A binder for this site on the chi subunit of gammaproteobacterial DNA polymerase III faced a mixed chemical problem. It had to cover aromatic and small nonpolar side chains, accommodate the polar backbone where a helix gives way to a loop, and sit among charged neighbours. The starting point was a helical minibinder of 67 residues.

Target sequence: MTRIDFYVLADDTIEQQHIFACRLAQKASKQGHRVYIHTESEQQSKTLDDLLWAFSPTSFVPHTADKNECSSNPVYINHSGDPLNIHEVLINLSQQTPDCFGRFERLAELVNQNNAIKQAGRERFKFYKSRGYPLQTHKL

Starting binder: MEDYKKFYKEQLEKYKKLYGLSDEIFDKMFEEAIKIVEKQKKITGELMSKKYFDKLAKHLVKKYKKQ

Predicted starting complex, target first:
């Protein structure tokens, strides 16, 4: 059953939320896990693709937004909701529950202090709780 | 041109020569590369190392040759 972790950031900036997603992807990939980063749009996917190059001065995180390169990269970024053959770690940067979440061993939910993002996150938390998923919250 | 941009441009020009890239493709690649280098400096306070930039340059060559 998917284990779900909510990460509650202290600020309301999307940039810090994106940086934290990159750090999670780095940690998971260093542990040997394959990661699917689910974004809201192609534009957000492009932003994350660039940020994974930029967020650390020394740590390269192999990644792709191209489905044809997924097998050679531990981190895959897309907005379609199709995780291809990835089933280990899902990082959700959208404001909705990804339909594929139940196929994953772990789901990382990111929320910040923006009122709309926080409210959408509360709705997802309530949904997971009502379905009996293991939940844990990390206040950052 | 700022001194650090000149350094990265010179590094990227090696790939332009090696792969026979047009000026148009090179300019687009350089614009993207510098955007990433500057974003890294903003986030971390450090400029991208030569070794790390080489990985980025190889990636950008592959990306722009697909177009």

The site centred on the target's helical stretch from D50 to F55 and the following loop through S56, P57, S59 and F60. The binder met it mainly with its second and third helices. All structures here were predicted, and every verdict on binding was computed from those models rather than measured. Each trial modified the best design so far, called the template.

## Trial 1: K39W/Q40I

In the binder's second helix, K39 rested on the target's A54, while Q40 hydrogen-bonded to the target backbone at W53 and S56 and touched A54 and P57. The K39W/Q40I variant gave a large loss of predicted affinity. It could not be docked reliably. Tryptophan's bulk or isoleucine's lack of hydrogen-bonding groups might have been responsible, but the two were not separated.

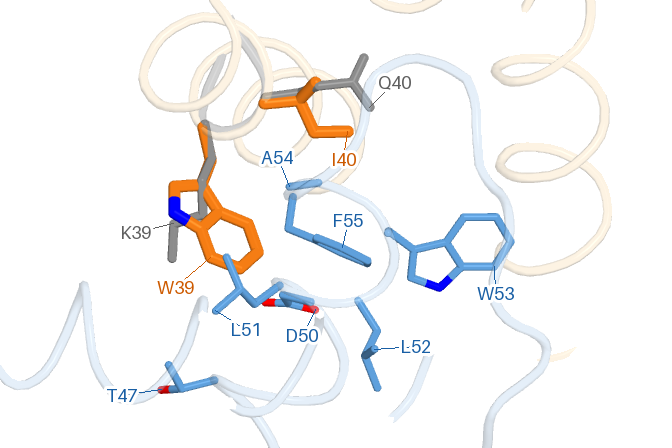
Q40I and K39W laid onto the earlier pose near target D50, W53 and A54, with old side chains gray, new ones orange and target residues blue. The close-ups each come from a single predicted structure, whose polar contacts are dashed; the text follows the consensus of the predictions, so the two can differ.

## Trial 2: Y52F/K63S

Y52, in the binder's third helix, lay against the target's W53, S59 and F60 and hydrogen-bonded to the backbone of W53 and S59. Binder K63 sat near the like charge of target K46. With Y52F/K63S introduced, predicted affinity fell sharply. No dependable binding geometry emerged, so neither the missing hydroxyl nor the missing charge could be singled out.

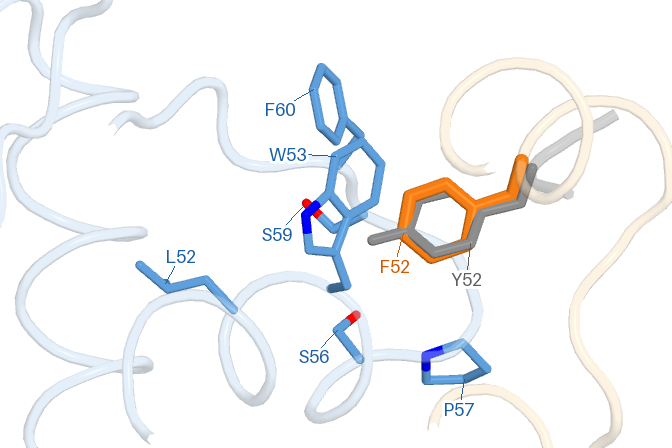
Y52F beside target W53, S59 and F60.

## Trial 3: H59Y

The binder's H59, also in the third helix, touched target W53. When the binder took on H59Y, its predicted engagement with the target was impaired. Tyrosine reached both W53 and F60, but the pose shifted: binder K39 left target A54 for a salt bridge with D50, and binder I43 traded target F55 for A54. The larger ring probably disturbed the seating of the second helix.

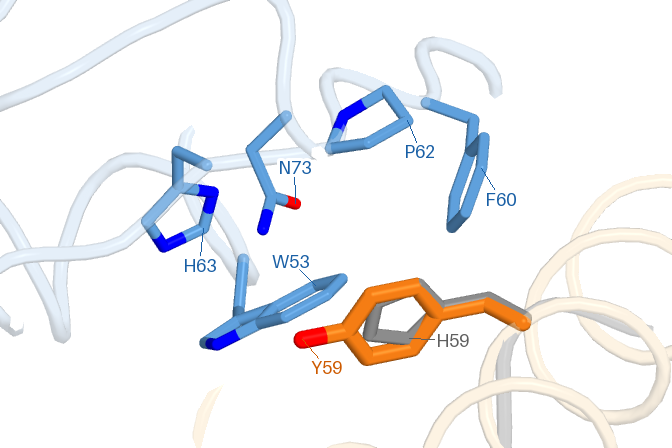
H59Y near target W53 and F60, with the old binder laid onto the new pose.

## Trial 4: Q40N/E46D

Binder Q40 bonded to the target backbone, and E46, in the loop between the contacting helices, leaned on target P57. Shortening both through Q40N/E46D brought a large predicted loss of affinity. The model found no convincing placement. Each side chain kept its functional group but lost a methylene, so insufficient reach at either position was a plausible cause.

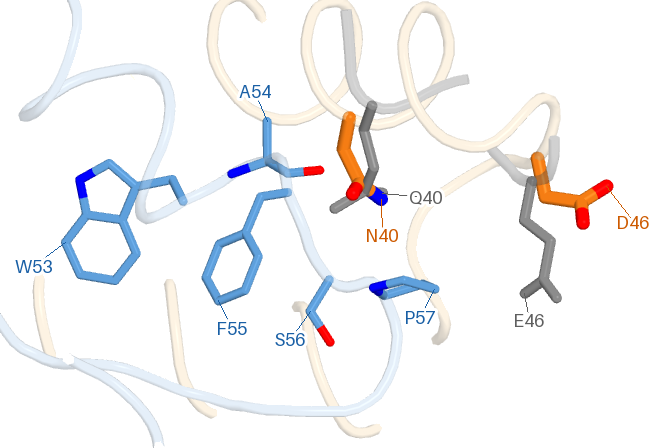
Q40N and E46D beside the target segment from W53 to P57.

## Trial 5: I43V

I43, in the binder's second helix, covered the target's I19 and F55. With I43V introduced, the computed affinity fell. Valine retained both partners and no other contact changed, which suggested that the smaller side chain filled this hydrophobic patch less completely.

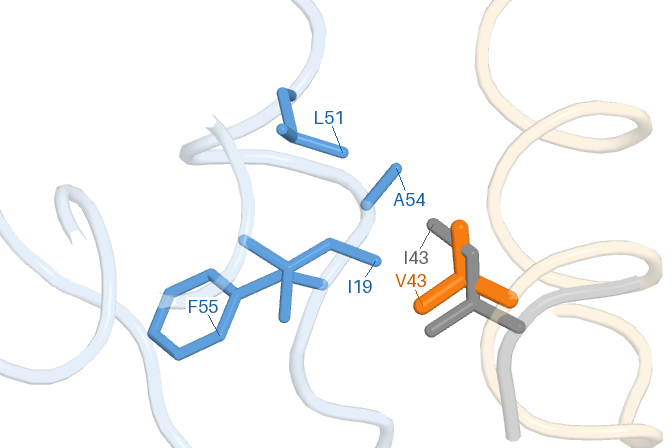
I43V against target I19 and F55.

## Trial 6: I43Y/K55A

This trial altered binder I43 again, together with K55, which lay along the target's W53 and F60 from the third helix. Once the binder carried I43Y/K55A, its modelled engagement was severely impaired. The complex was too uncertain to interpret. Tyrosine may have been too large for the patch at I19 and F55, although trimming the lysine could also have contributed.

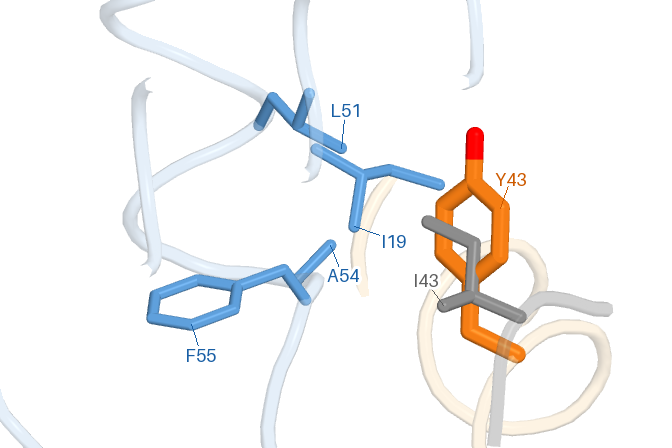
I43Y near target I19, L51 and F55.

## Trial 7: I36R

The binder's I36 sat in the second helix against target D50, W53 and A54. The I36R variant showed a large loss of predicted affinity. No credible pose remained, despite the apparent opportunity to pair arginine with D50. A long, charged side chain was probably hard to accommodate where a compact nonpolar one had fitted.

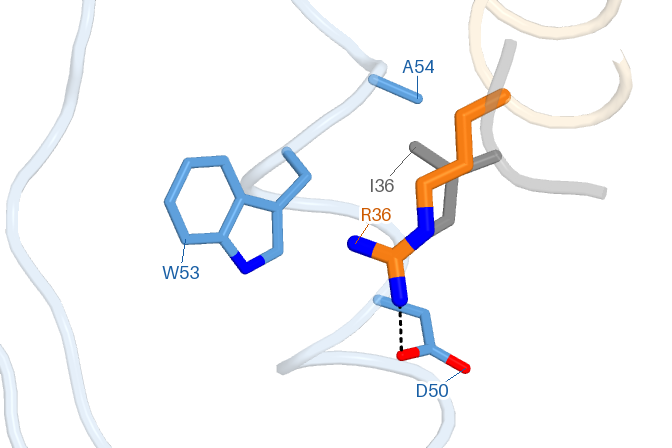
I36R near target D50, W53 and A54.

## Trial 8: K39L

Binder K39 had only target A54 as a partner. With K39L introduced, predicted affinity rose greatly, and this variant became the template. Leucine spread across the target's D50, L51 and A54, although binder Q40 lost touch with target P57 and binder Y52 no longer packed against target S59. A branched hydrocarbon of moderate size probably covered this face of the target helix well, without bringing a charge to a nonpolar surface.

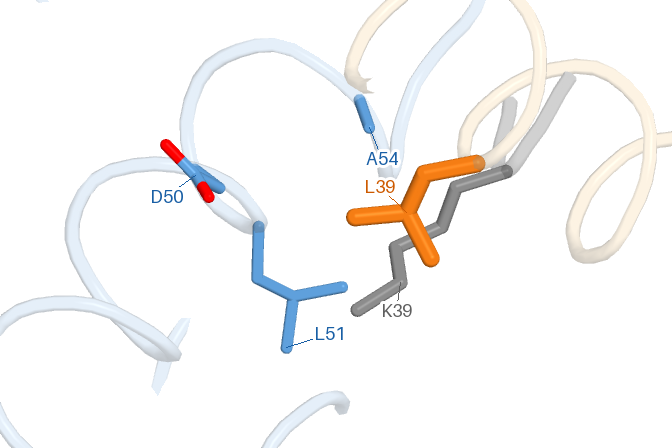
K39L against target D50, L51 and A54.

## Trial 9: K55I/H59W

In the binder's third helix, K55 touched target W53 and F60, and H59 touched W53. When the binder took on K55I/H59W, its predicted engagement was greatly weakened. Both new residues kept the same partners, and binder Q40 and Y52 even recovered their packing on target P57 and S59, respectively. The contacts did not explain the loss, though H59Y had already suggested that a larger ring at binder position 59 was unfavourable.

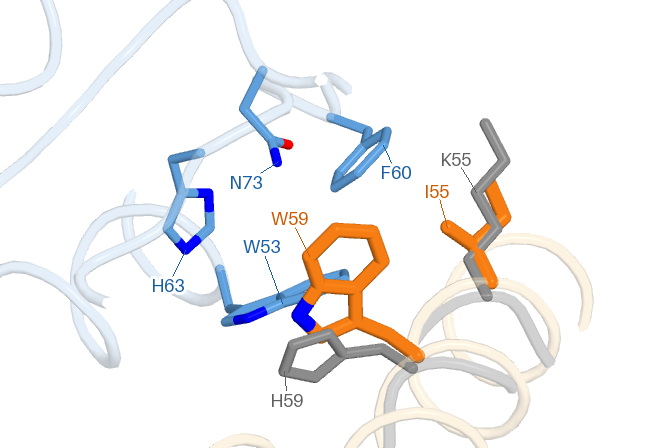
K55I and H59W beside target W53 and F60.

## Trial 10: E46Q/L56F

The binder's loop residue E46 rested on target P57, and its third-helix residue L56 on target W53. The E46Q/L56F variant yielded a gain in predicted affinity and was carried forward, with K39L, as the template. Both positions kept their partners. Phenylalanine may have offered the tryptophan a broader aromatic surface, and glutamine removed a charge beside the proline without losing length, but the credit could not be divided.

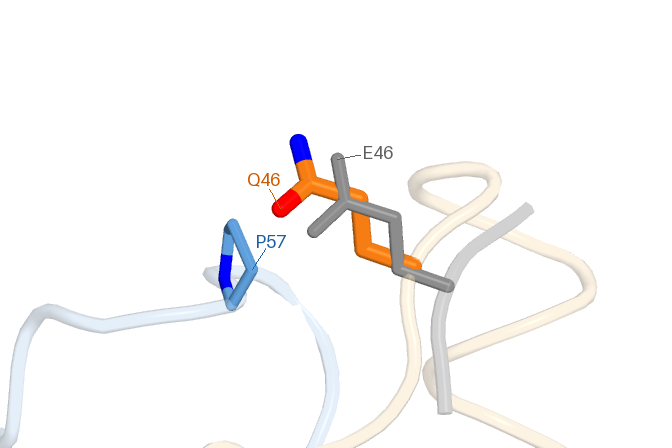
E46Q beside target P57.

## Trial 11: K35R/I36E

In the new template, two second-helix residues met target D50: K35 through a salt bridge and I36 through packing. With K35R/I36E introduced, computed affinity dropped steeply. The binder had no trustworthy position on the target. Arginine conserved the positive charge, whereas glutamate put an acid next to an acid. Given the result of I36R, charge at binder position 36 was the likelier cause, though it was not isolated here.

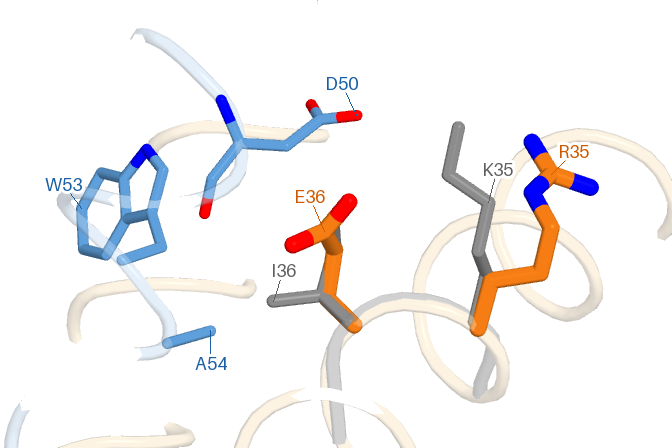
I36E and K35R laid onto the earlier pose near target D50, W53 and A54.

## Trial 12: Q40H/K55A

Binder Q40 now touched target A54 and hydrogen-bonded to the backbone of A54 and S56, while binder K55 touched target F60. On taking up Q40H/K55A, the binder was predicted to engage the target less well. Alanine still met F60, and histidine kept its hold on A54 and reached P57, but the bond to S56 disappeared. Binder Q46 also left target P57, Y52 stopped packing on target W53, and K66 lost its salt bridge to target D66. A rigid ring may have matched the backbone less well than glutamine, although the alanine remained a possible contributor.

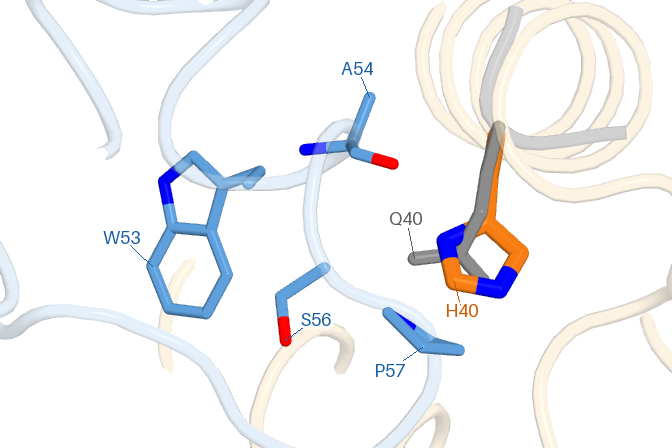
Q40H beside target A54, S56 and P57.

## Trial 13: K63R

K63, in the binder's third helix, had no persistent partner in this template. The K63R variant produced a loss of predicted affinity. Arginine formed salt bridges with target D49 and D50 but approached the positive K46, and binder M48 gained contact with target W53. Meanwhile, binder K35 and K66 lost their bridges to target D50 and D66, respectively, and Q40 its bond to target A54. The new ion pairs apparently came at the expense of existing interactions.

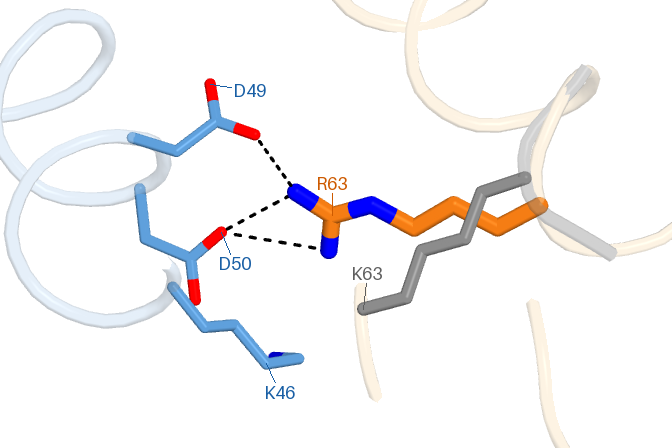
K63R near target K46, D49 and D50, with the old binder laid onto the new pose.

## Trial 14: Y52V

Binder Y52 lay against target W53 and F60 and hydrogen-bonded to the W53 backbone. With Y52V introduced, predicted affinity held roughly steady, and the template was retained. Valine touched target T58 and S59 instead. Binder S49 gained hydrogen bonds to the backbone of target P57, and I36 reached target A54, while I43 and T44 lost target F55 and S56, respectively. The new contacts seemingly offset the losses, so tyrosine was not indispensable.

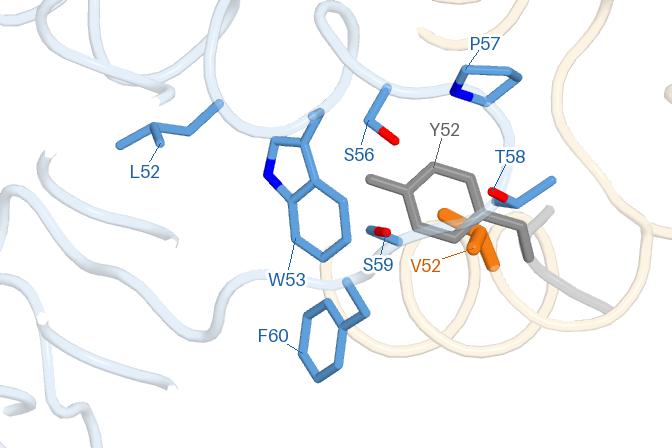
Y52V near target W53, T58, S59 and F60.

## Trial 15: I36V/Y52H

Binder I36 touched target D50, and Y52 spanned target W53 and F60. When the binder took on I36V/Y52H, its expected engagement was impaired. Valine still met D50, and histidine preserved both packing and hydrogen bonding with W53, but it missed F60. Unlike with Y52V, no compensating contacts appeared. Reduced coverage at either position could have accounted for the decline.

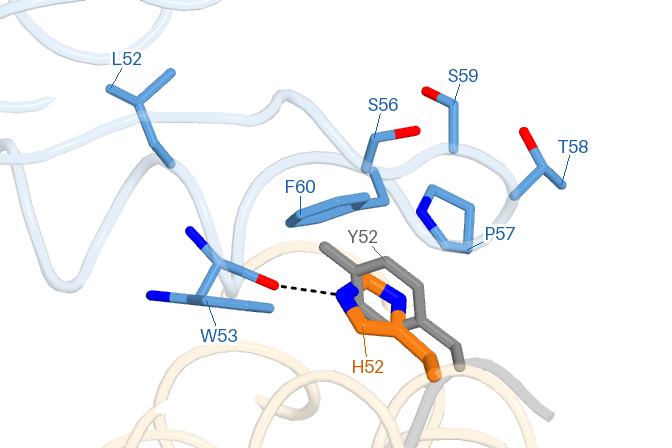
Y52H near target W53 and F60.

## Trial 16: L39F

In the template, the binder's L39 rested on target A54. The L39F variant gave a large loss of predicted affinity. Phenylalanine touched both L51 and A54 of the target, but binder I43 lost target F55 and binder T44 lost target S56. The ring probably propped that end of the second helix away from the surface, an effect of size that would also fit the earlier variant containing K39W.

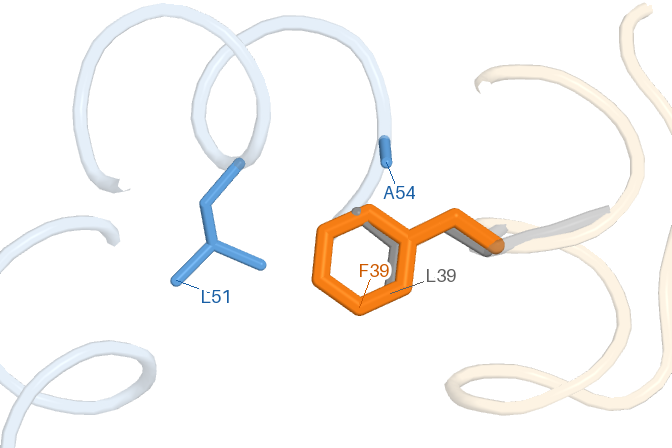
L39F against target L51 and A54.

## The resulting design

The best design was that of trial 10, carrying K39L/E46Q/L56F. Its interface was modelled with confidence, and its predicted binding far exceeded that of the starting binder.

Final binder: MEDYKKFYKEQLEKYKKLYGLSDEIFDKMFEEAIKIVELQKKITGQLMSKKYFDKFAKHLVKKYKKQ

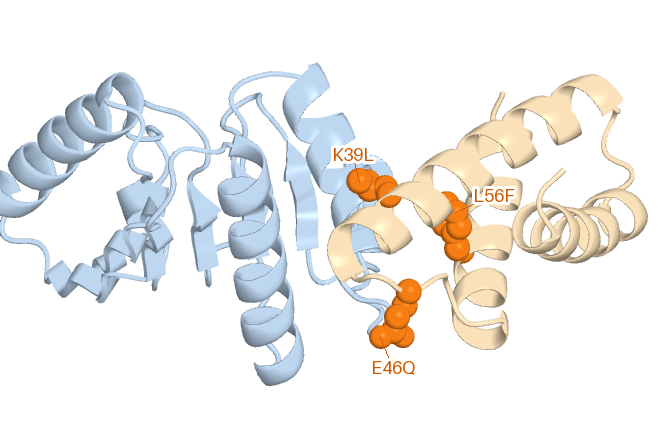
The whole final complex, with the target pale blue, the binder pale orange and side chains that differ from the start as orange spheres.

On the binder's second helix, the predictions favoured closely fitted aliphatic side chains: leucine at 39 over target A54, isoleucine at 43 over target I19 and F55, and isoleucine at 36 beside target D50. Glutamine at binder position 40 bonded to the target backbone and was preferred in every comparison, although its replacements always came with a second substitution.

Around the target's W53 and F60, the preferred binder offered Y52, K55, F56 and H59, with valine a comparable option at 52. Binder T44 and Q46 covered target P57, and the benefit of Q46 and F56 was seen only as a pair. Binder lysines supplied flanking salt bridges: K35 to target D50, K62 to E69, and K66 to D66 and E69.

The predictions argued against aromatic bulk at binder position 39, rings larger than histidine at 59, charge at 36, a smaller side chain at 43 and arginine at 63. Added contacts did not ensure better modelled binding, particularly when they displaced those already holding the binder to the target.